The starting design is a 119-residue nanobody (VHH) that sits against the FKBP-type PPIase domain of trigger factor from Mycoplasma (Mycoplasmoides) gallisepticum. All structures and binding effects described here are computed, and none is measured.

Target sequence: GDIAFLDFSGEIDNKAFEGGKAKNYELEIGSNSFIPGFEDQMVGMKVGEKRDLNLTFPKDYHEKTYAGKPVLFKVKLNSIKEVQLP

Starting nanobody: QVKLQESGGGLVQPGGSLRLSCASSVPISHIAALGWYRQAPGKQRELVAGIMGRVIITYADSVKGRFTISRDDAKNTVFLQMNSLTTEDTAVYYCNALDYIRGETVNYWGQGTQVTVSS

Co-folded model of the target and the binder:
């Protein structure tokens, strides 16, 4: 439910790729709306913390040149917004 | 069970434009990857455009610069804007959602919408 705002940059085979970089990207925690395992590896991050996330694109991913490949995301957690229900 | 419904296909002259829409029965804000594929007669289904999250966008080389994938989470809809169409773009276009359930990928497909580019 909470919204994390984060900077990240991603690399496949030590090379940046299109769309792998963002500033203040809005991620709803629990949505699983990005690469699998991204949120799991963020567990315990504090605001201001930088962390390297080692993930893998799904084998069934639509871009075959990325499918099944390891990806490194360098992440900085900028802020967290608590979502309050009415 | 994600249900996907495409619309916006039709007959168009070369050089024309079409905008395809894909309505989802579930919030696309909770789907990791969305995409458009196409299948021309006698050919295999091929990726046209894909989007993971809101930032990882992939286009087939044959459509780069002419097609744009986008999403509107509030409308629960994925779009494909197709410009500068040629006869080579004639195909059935399918919407796809890639969801992750218990560590496994699950693909959902729409019924398809026909795009015909002919003078």
């Amino acid at each position: 439910g909470d919204i994390a705002f984060l900077d990240f940059s991603g690399e496949i085979d030590n090379k940046a790729f299109e769309g792998g970089k963002a500033k203040n990207y809005e991620l709803e925690i629990g949505s699983n709306s990005f690469i699998p395992g991204f949120e799991d590896q963020m567990v315990g991050m504090k605001v201001g913390e930088k962390r390297d996330l080692n993930l893998t694109f799904p084998k069934d991913y639509h871009e075959k040149t990325y499918a099944g490949k390891p990806v490194l995301f360098k992440v900085k957690l900028n802020s967290i917004k608590e979502v309050q229900l009415p | 069970q994600v249900k996907l419904q495409e619309s916006g296909g039709g007959l168009v002259q070369p050089g024309g434009s079409l905008r395809l829409s894909c309505a989802s029965s579930v919030p696309i804000s909770h789907i990791a990857a969305l995409g458009w594929y196409r299948q021309a007669p006698g050919k295999q289904r091929e990726l046209v455009a894909g989007i993971m999250g809101r930032v990882i966008i992939t286009y087939a080389d044959s459509v780069k610069g002419r097609f744009t994938i986008s999403r509107d989470d509030a409308k629960n809809t994925v779009f494909l804007q197709m410009n500068s169409l040629t006869t080579e773009d004639t195909a059935v276009y399918y919407c796809n959602a890639l969801d992750y359930i218990r560590g496994e990928t699950v693909n959902y497909w729409g019924q398809g919408t026909q795009v015909t580019v002919s003078s």

Numbering runs sequentially along each chain and follows no antibody scheme. The binder's CDR2 lays Met52, Val55 and Ile56 on a largely aromatic target patch that includes Phe8, Phe17, Tyr25, Phe34 and Phe57, while its Arg54 hydrogen-bonds to the target strand at Tyr25 and Glu26. CDR3, Thr58 and framework residues Tyr37 and Leu47 meet the target loop running from Pro58 to Glu63. In CDR1, His30 rests on target Ser31.

The first mutant changes leucine 98 to phenylalanine in CDR3, for a predicted loss. The ring keeps the leucine's contacts with target Asp60 and Tyr61 and adds Pro58, so the contacts alone do not explain the decline.

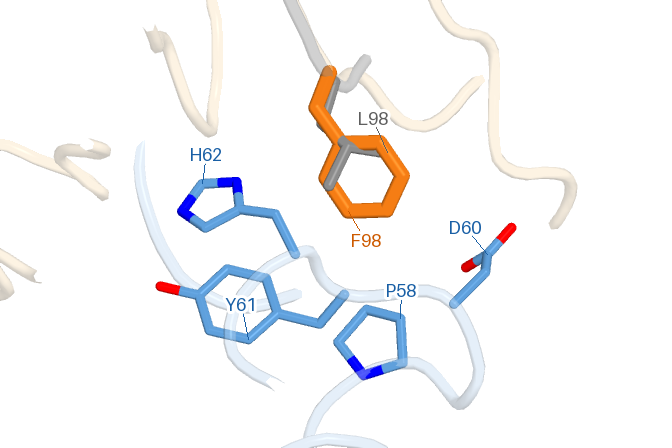
Leucine 98 to phenylalanine, with the old side chain in gray, the new one in orange, and target Pro58, Asp60, Tyr61 and His62 in blue. Here and below, any dashes link polar atoms that lie close in one sampled model; the description keeps to bonds found in a majority of the models.

Combining serine 29 to glutamine, alanine 32 to tyrosine, leucine 34 to glutamine and valine 55 to histidine gives a mutant inferior to the start by the score. Gln29 gains a backbone hydrogen bond to target Ser33, and Tyr32 reaches target Pro36 and Pro58. His55 bonds to the backbone of target Lys21 but gives up Phe8 and Phe34, and binder Thr105 loses its hydrogen bond to target Asp60. Poorer hydrophobic packing may outweigh the additions, though no substitution can be blamed individually.

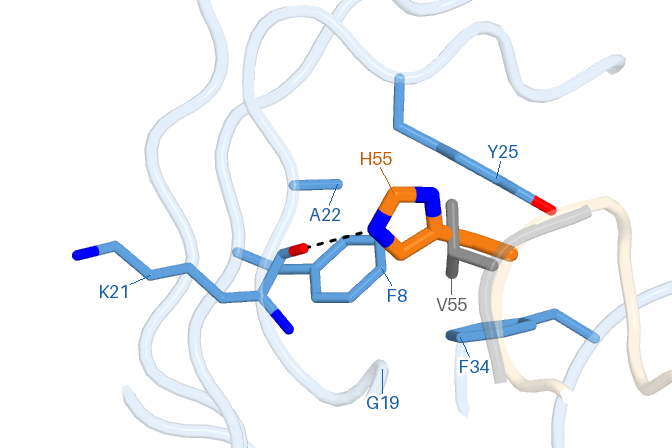
Valine 55 to histidine among target Phe8, Gly19, Lys21, Ala22, Tyr25 and Phe34.

Histidine 30 to arginine leaves predicted binding about the same, and the starting design remains the current lead. Arginine still rests on target Ser31, and adds a salt bridge to Glu28 and a hydrogen bond to the Gly30 backbone. The cost of ordering and desolvating a long charged side chain may cancel their benefit.

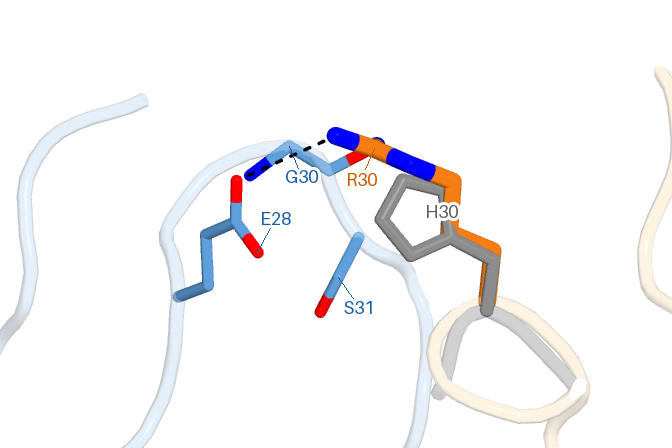
Histidine 30 to arginine beside target Glu28, Gly30 and Ser31.

With asparagine 107 to histidine in CDR3, the nanobody is expected to be a stronger binder. Where asparagine only grazes target Asp60, histidine lies against it and hydrogen-bonds to both its backbone and its side chain. Binder Leu98 and Thr105 stop packing against that aspartate, while His30 gains a hydrogen bond to target Glu28. A better polar fit at Asp60 plausibly underlies the gain, and this mutant becomes the current lead.

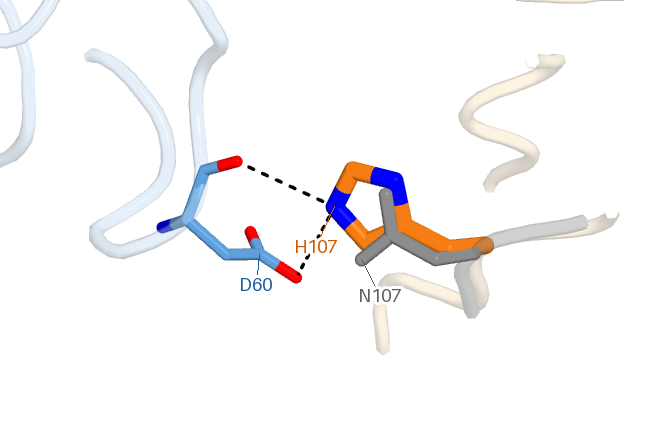
Asparagine 107 to histidine next to target Asp60.

Valine 55 to aspartate brings a large predicted loss. Valine nestles among target Phe8, Gly19, Tyr25 and Phe34, whereas the mutant cannot be placed on the target with confidence. A carboxylate probably sheds its water here without finding a compensating partner.

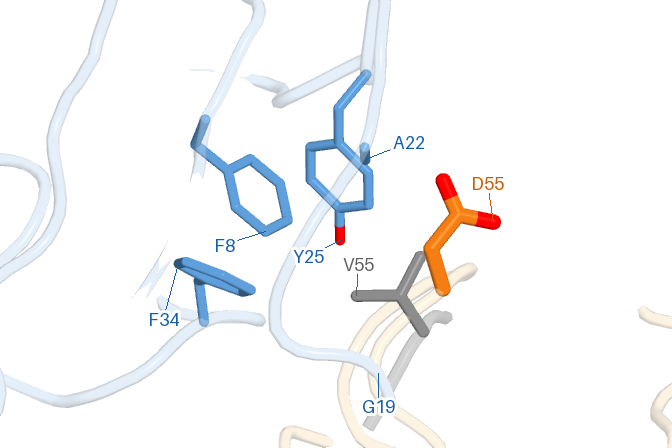
Valine 55 to aspartate with target Phe8, Gly19, Tyr25 and Phe34.

Changing histidine 30 to serine is expected to give a weaker binder. The hydrogen bond to target Glu28 disappears, and serine only brushes Ser31 and Asn32. Since arginine is tolerated, the position seems to need a polar side chain with enough reach.

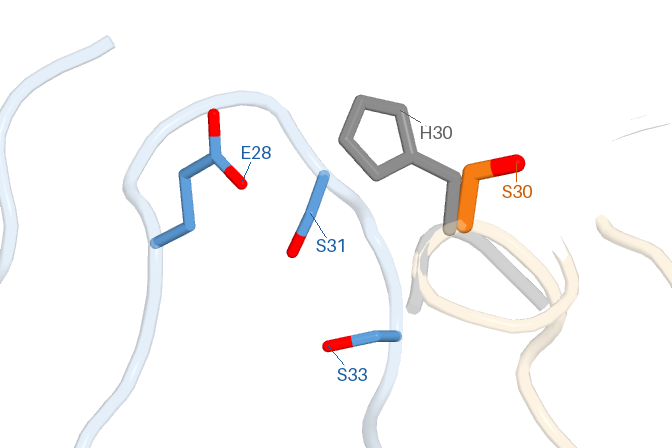
Histidine 30 to serine near target Glu28, Ser31 and Ser33.

Glycine 53 to isoleucine, in CDR2, is far inferior by the score. Glycine makes only glancing contact with target Tyr25, Ser33 and Phe34, yet replacing it leaves no reliable bound arrangement. A branched side chain may crowd the interface or distort the turn that positions its neighbours.

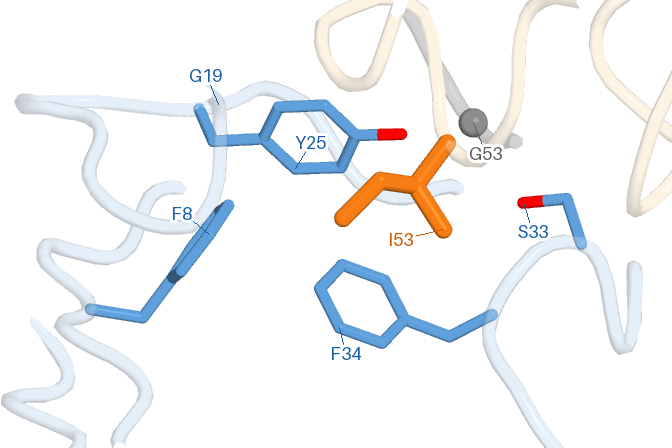
Glycine 53 to isoleucine facing target Tyr25, Ser33 and Phe34.

Together, serine 29 to glutamate, alanine 33 to glycine, arginine 54 to glycine and tyrosine 100 to arginine produce a large predicted loss. In the current lead, Arg54 holds target Tyr25 and Glu26, Tyr100 covers target Pro36, and the other two are peripheral. The mutant has no dependable docking geometry. The new glycines might loosen the loops, but their effect cannot be separated from the changes in charge.

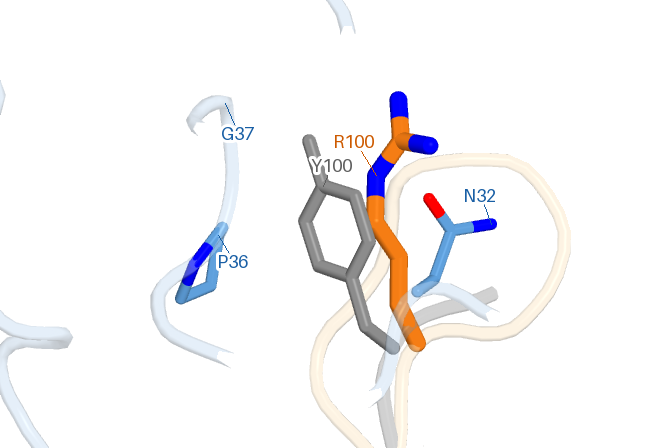
Tyrosine 100 to arginine, overlaid on the earlier design's pose, with target Asn32, Pro36 and Gly37.

A mutant carrying isoleucine 51 to valine, leucine 98 to lysine, tyrosine 100 to aspartate and threonine 105 to serine is expected to be a much weaker binder. Beforehand, the three CDR3 residues contact target Tyr61, Pro36, Pro58 and Asp60. Afterwards, the binder's placement is uncertain. Setting charges against tyrosine and proline rings is a plausible cause, although it is not tested alone.

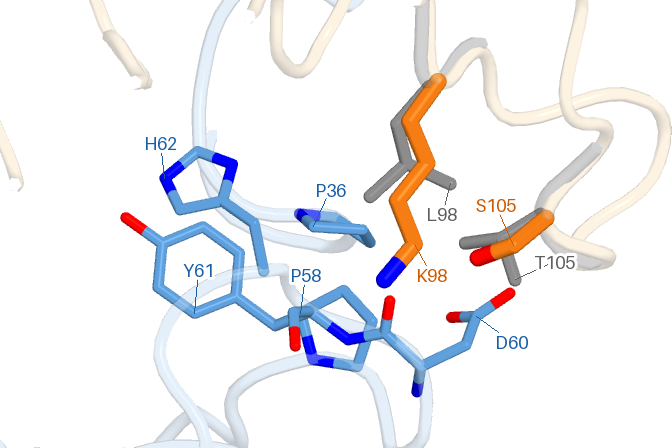
Leucine 98 to lysine and threonine 105 to serine, overlaid on the earlier design's pose, near target Pro58, Asp60 and Tyr61.

Threonine 58 to histidine, at the end of CDR2, is superior by the score. Threonine touches only target Glu63. Histidine keeps that contact, extends to Tyr61, His62 and Tyr66, and hydrogen-bonds to Tyr61. A flat, polar ring appears well suited to this mixed aromatic and polar loop, and His58 joins His107 in the current lead.

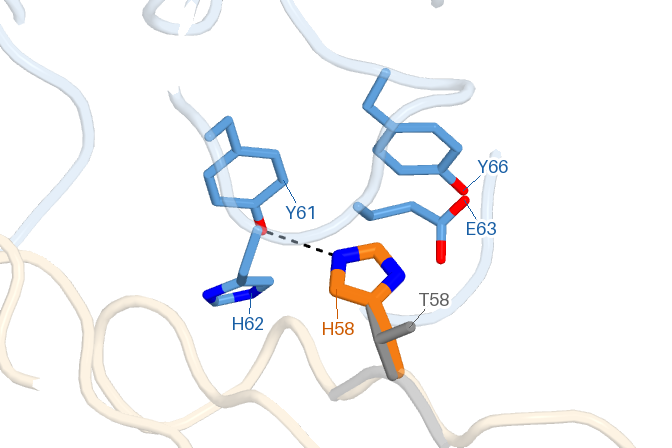
Threonine 58 to histidine with target Tyr61, His62, Glu63 and Tyr66.

Alanine 32 to isoleucine, arginine 54 to tyrosine, isoleucine 56 to methionine and tyrosine 100 to leucine add up to a predicted loss. Ile32 picks up target Pro36, and Met56 extends to target Phe57 and Phe73. However, Tyr54 lacks the hydrogen bond to the target's Glu26 backbone, and Leu100 finds no lasting partner. Binder His30 and Val55 also lose their respective links to target Glu28 and Phe34. The extra packing apparently fails to cover these losses.

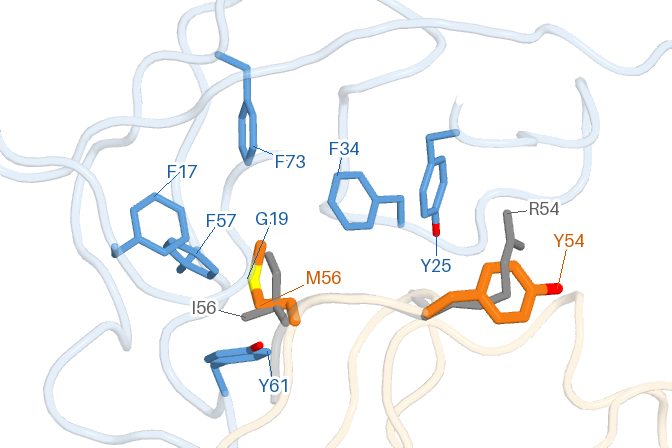
Isoleucine 56 to methionine and arginine 54 to tyrosine among target Phe17, Tyr25, Phe34, Phe57 and Phe73.

The combination of isoleucine 31 to glutamine, glycine 50 to aspartate, tyrosine 100 to valine and threonine 105 to valine is far inferior by the score. No trustworthy complex emerges. The valines remove the ring that covers target Pro36 and the hydroxyl available to target Asp60, while Asp50 adds bulk and charge where glycine skims target His62. Any of these could contribute.

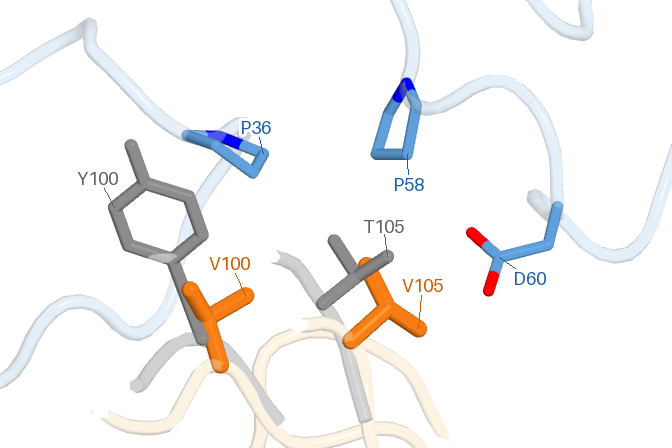
Threonine 105 to valine and tyrosine 100 to valine beside target Pro36, Pro58 and Asp60.

With isoleucine 31 to asparagine, leucine 34 to glycine, methionine 52 to phenylalanine and tyrosine 100 to aspartate, a much weaker binder is expected. Met52 normally fits among target Phe34, Ile35, Phe57 and Tyr61, but this mutant has no well-defined binding mode. A rigid ring may not fit where flexible methionine does, though losing Tyr100 or destabilizing the nanobody with Gly34 could matter as much.

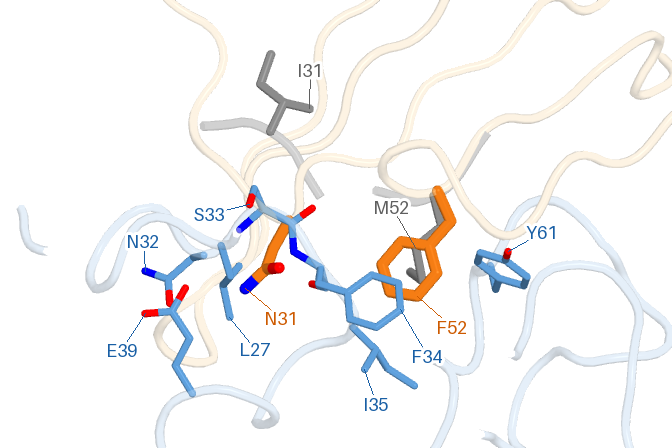
Methionine 52 to phenylalanine and isoleucine 31 to asparagine, overlaid on the earlier design's pose, with target Asn32, Ser33, Phe34, Ile35 and Tyr61.

Alanine 32 to methionine, arginine 54 to lysine, isoleucine 56 to valine and aspartate 99 to alanine together give a predicted gain. Alanine 32 hardly reaches the target, whereas methionine lies across its Phe34, Pro36 and Pro58. Lys54 preserves the strand hydrogen bonds, and Val56 keeps target Phe17 and Phe34 while releasing Gly19. Position 99 has no stable contact either way, and binder Val55 loses target Phe34. Met32 is an appealing explanation, but it is not isolated, and all four substitutions pass into the current lead.

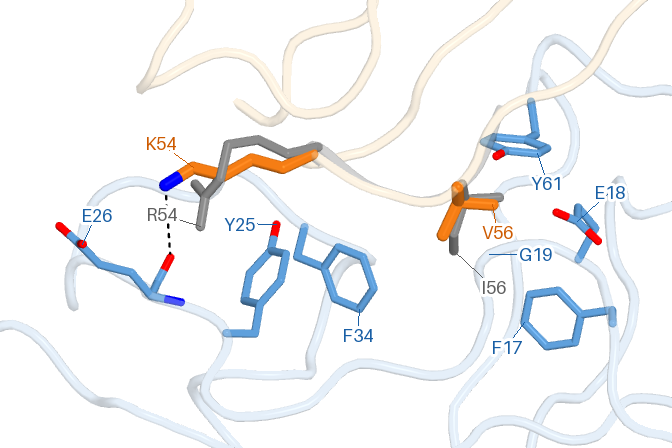
Isoleucine 56 to valine and arginine 54 to lysine near target Phe17, Gly19, Tyr25, Glu26 and Phe34.

For isoleucine 51 to lysine, the predicted loss is large. Isoleucine scarcely meets target His62, yet the mutant finds no convincing position on the target. This CDR2 residue usually points into a nanobody's core, so a charge may disturb the support beneath the loop.

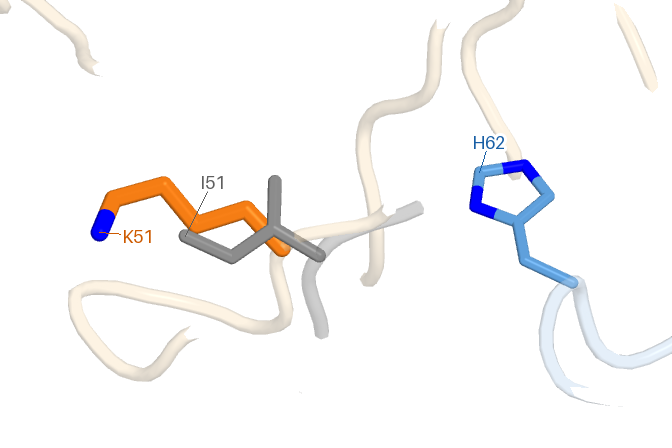
Isoleucine 51 to lysine with target His62.

Isoleucine 31 to tyrosine, in CDR1, is inferior by the score. Both side chains merely skirt target Asn32 and Ser33, so the effect looks indirect. Binder Met32 gains target Tyr61, but His30 loses its bond to target Glu28, and Leu98 loses a contact with target Asp60 that it has in the current lead.

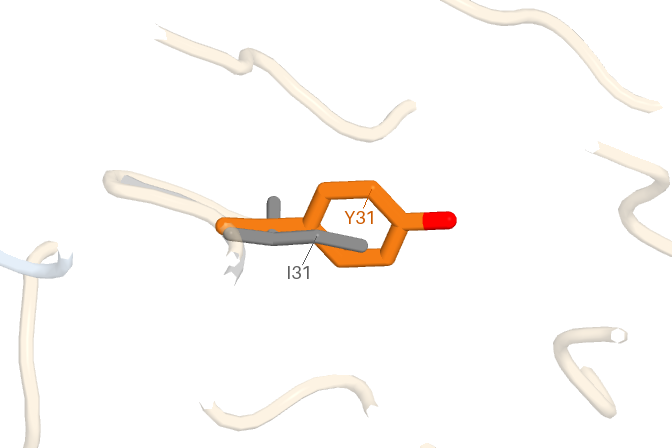
Isoleucine 31 to tyrosine, with no target residue close enough to draw.

Isoleucine 31 to valine is expected to make a weaker binder as well. Its own contacts stay marginal, while binder Met32 trades target Phe34 for Tyr61 and Leu98 again leaves target Asp60. With both a larger and a smaller replacement falling short, isoleucine may be helping to shape CDR1.

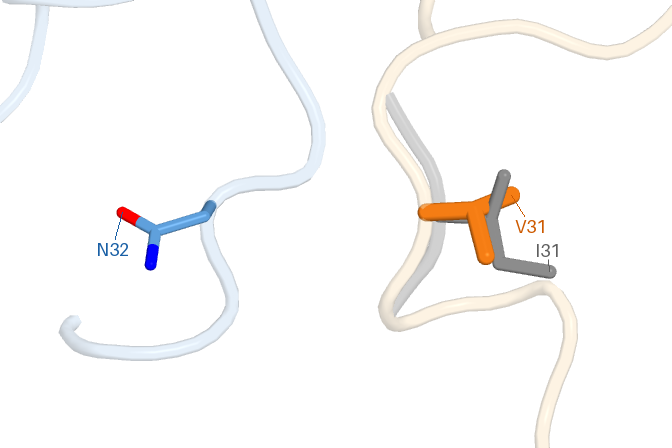
Isoleucine 31 to valine near target Asn32.

The best design overall carries Met32, Lys54, Val56, His58, Ala99 and His107. It is expected to be a much stronger binder than the start, and its interface is modelled with confidence.

Final nanobody: QVKLQESGGGLVQPGGSLRLSCASSVPISHIMALGWYRQAPGKQRELVAGIMGKVVIHYADSVKGRFTISRDDAKNTVFLQMNSLTTEDTAVYYCNALAYIRGETVHYWGQGTQVTVSS

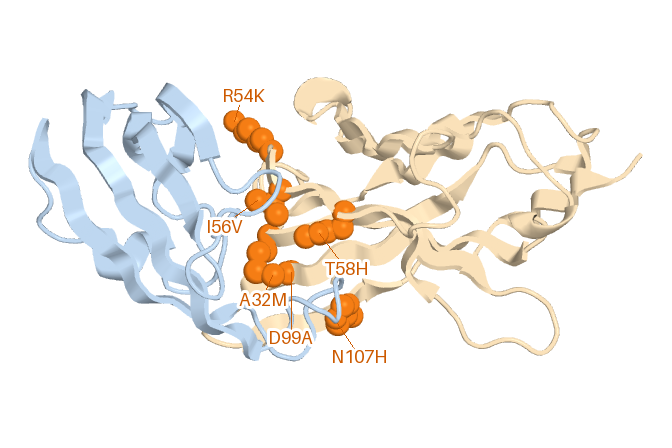
The final complex, with the target in pale blue, the binder in pale orange and the side chains that differ from the start as orange spheres.

Against this target, the predictions favor a nonpolar centre. Binder Met52, Val55 and Val56 cover the aromatic patch, Met32 and Tyr100 lie over target Pro36, and Leu98 meets target Tyr61. Around that centre they favor hydrogen-bonding residues: His58 for target Tyr61, Thr105 and His107 for target Asp60, histidine or arginine at 30 for target Glu28, and lysine or arginine at 54 along target Tyr25 and Glu26. The histidines at 58 and 107 have the clearest support, since each gives a predicted gain alone.

The predictions disfavor aspartate at binder position 55, phenylalanine at 98 and serine at 30. They also favor keeping Ile31, Ile51 and Gly53, however little these touch the target. Every mutant that replaces Tyr100 shows a predicted loss, though always alongside other substitutions, so retaining that ring is the cautious choice.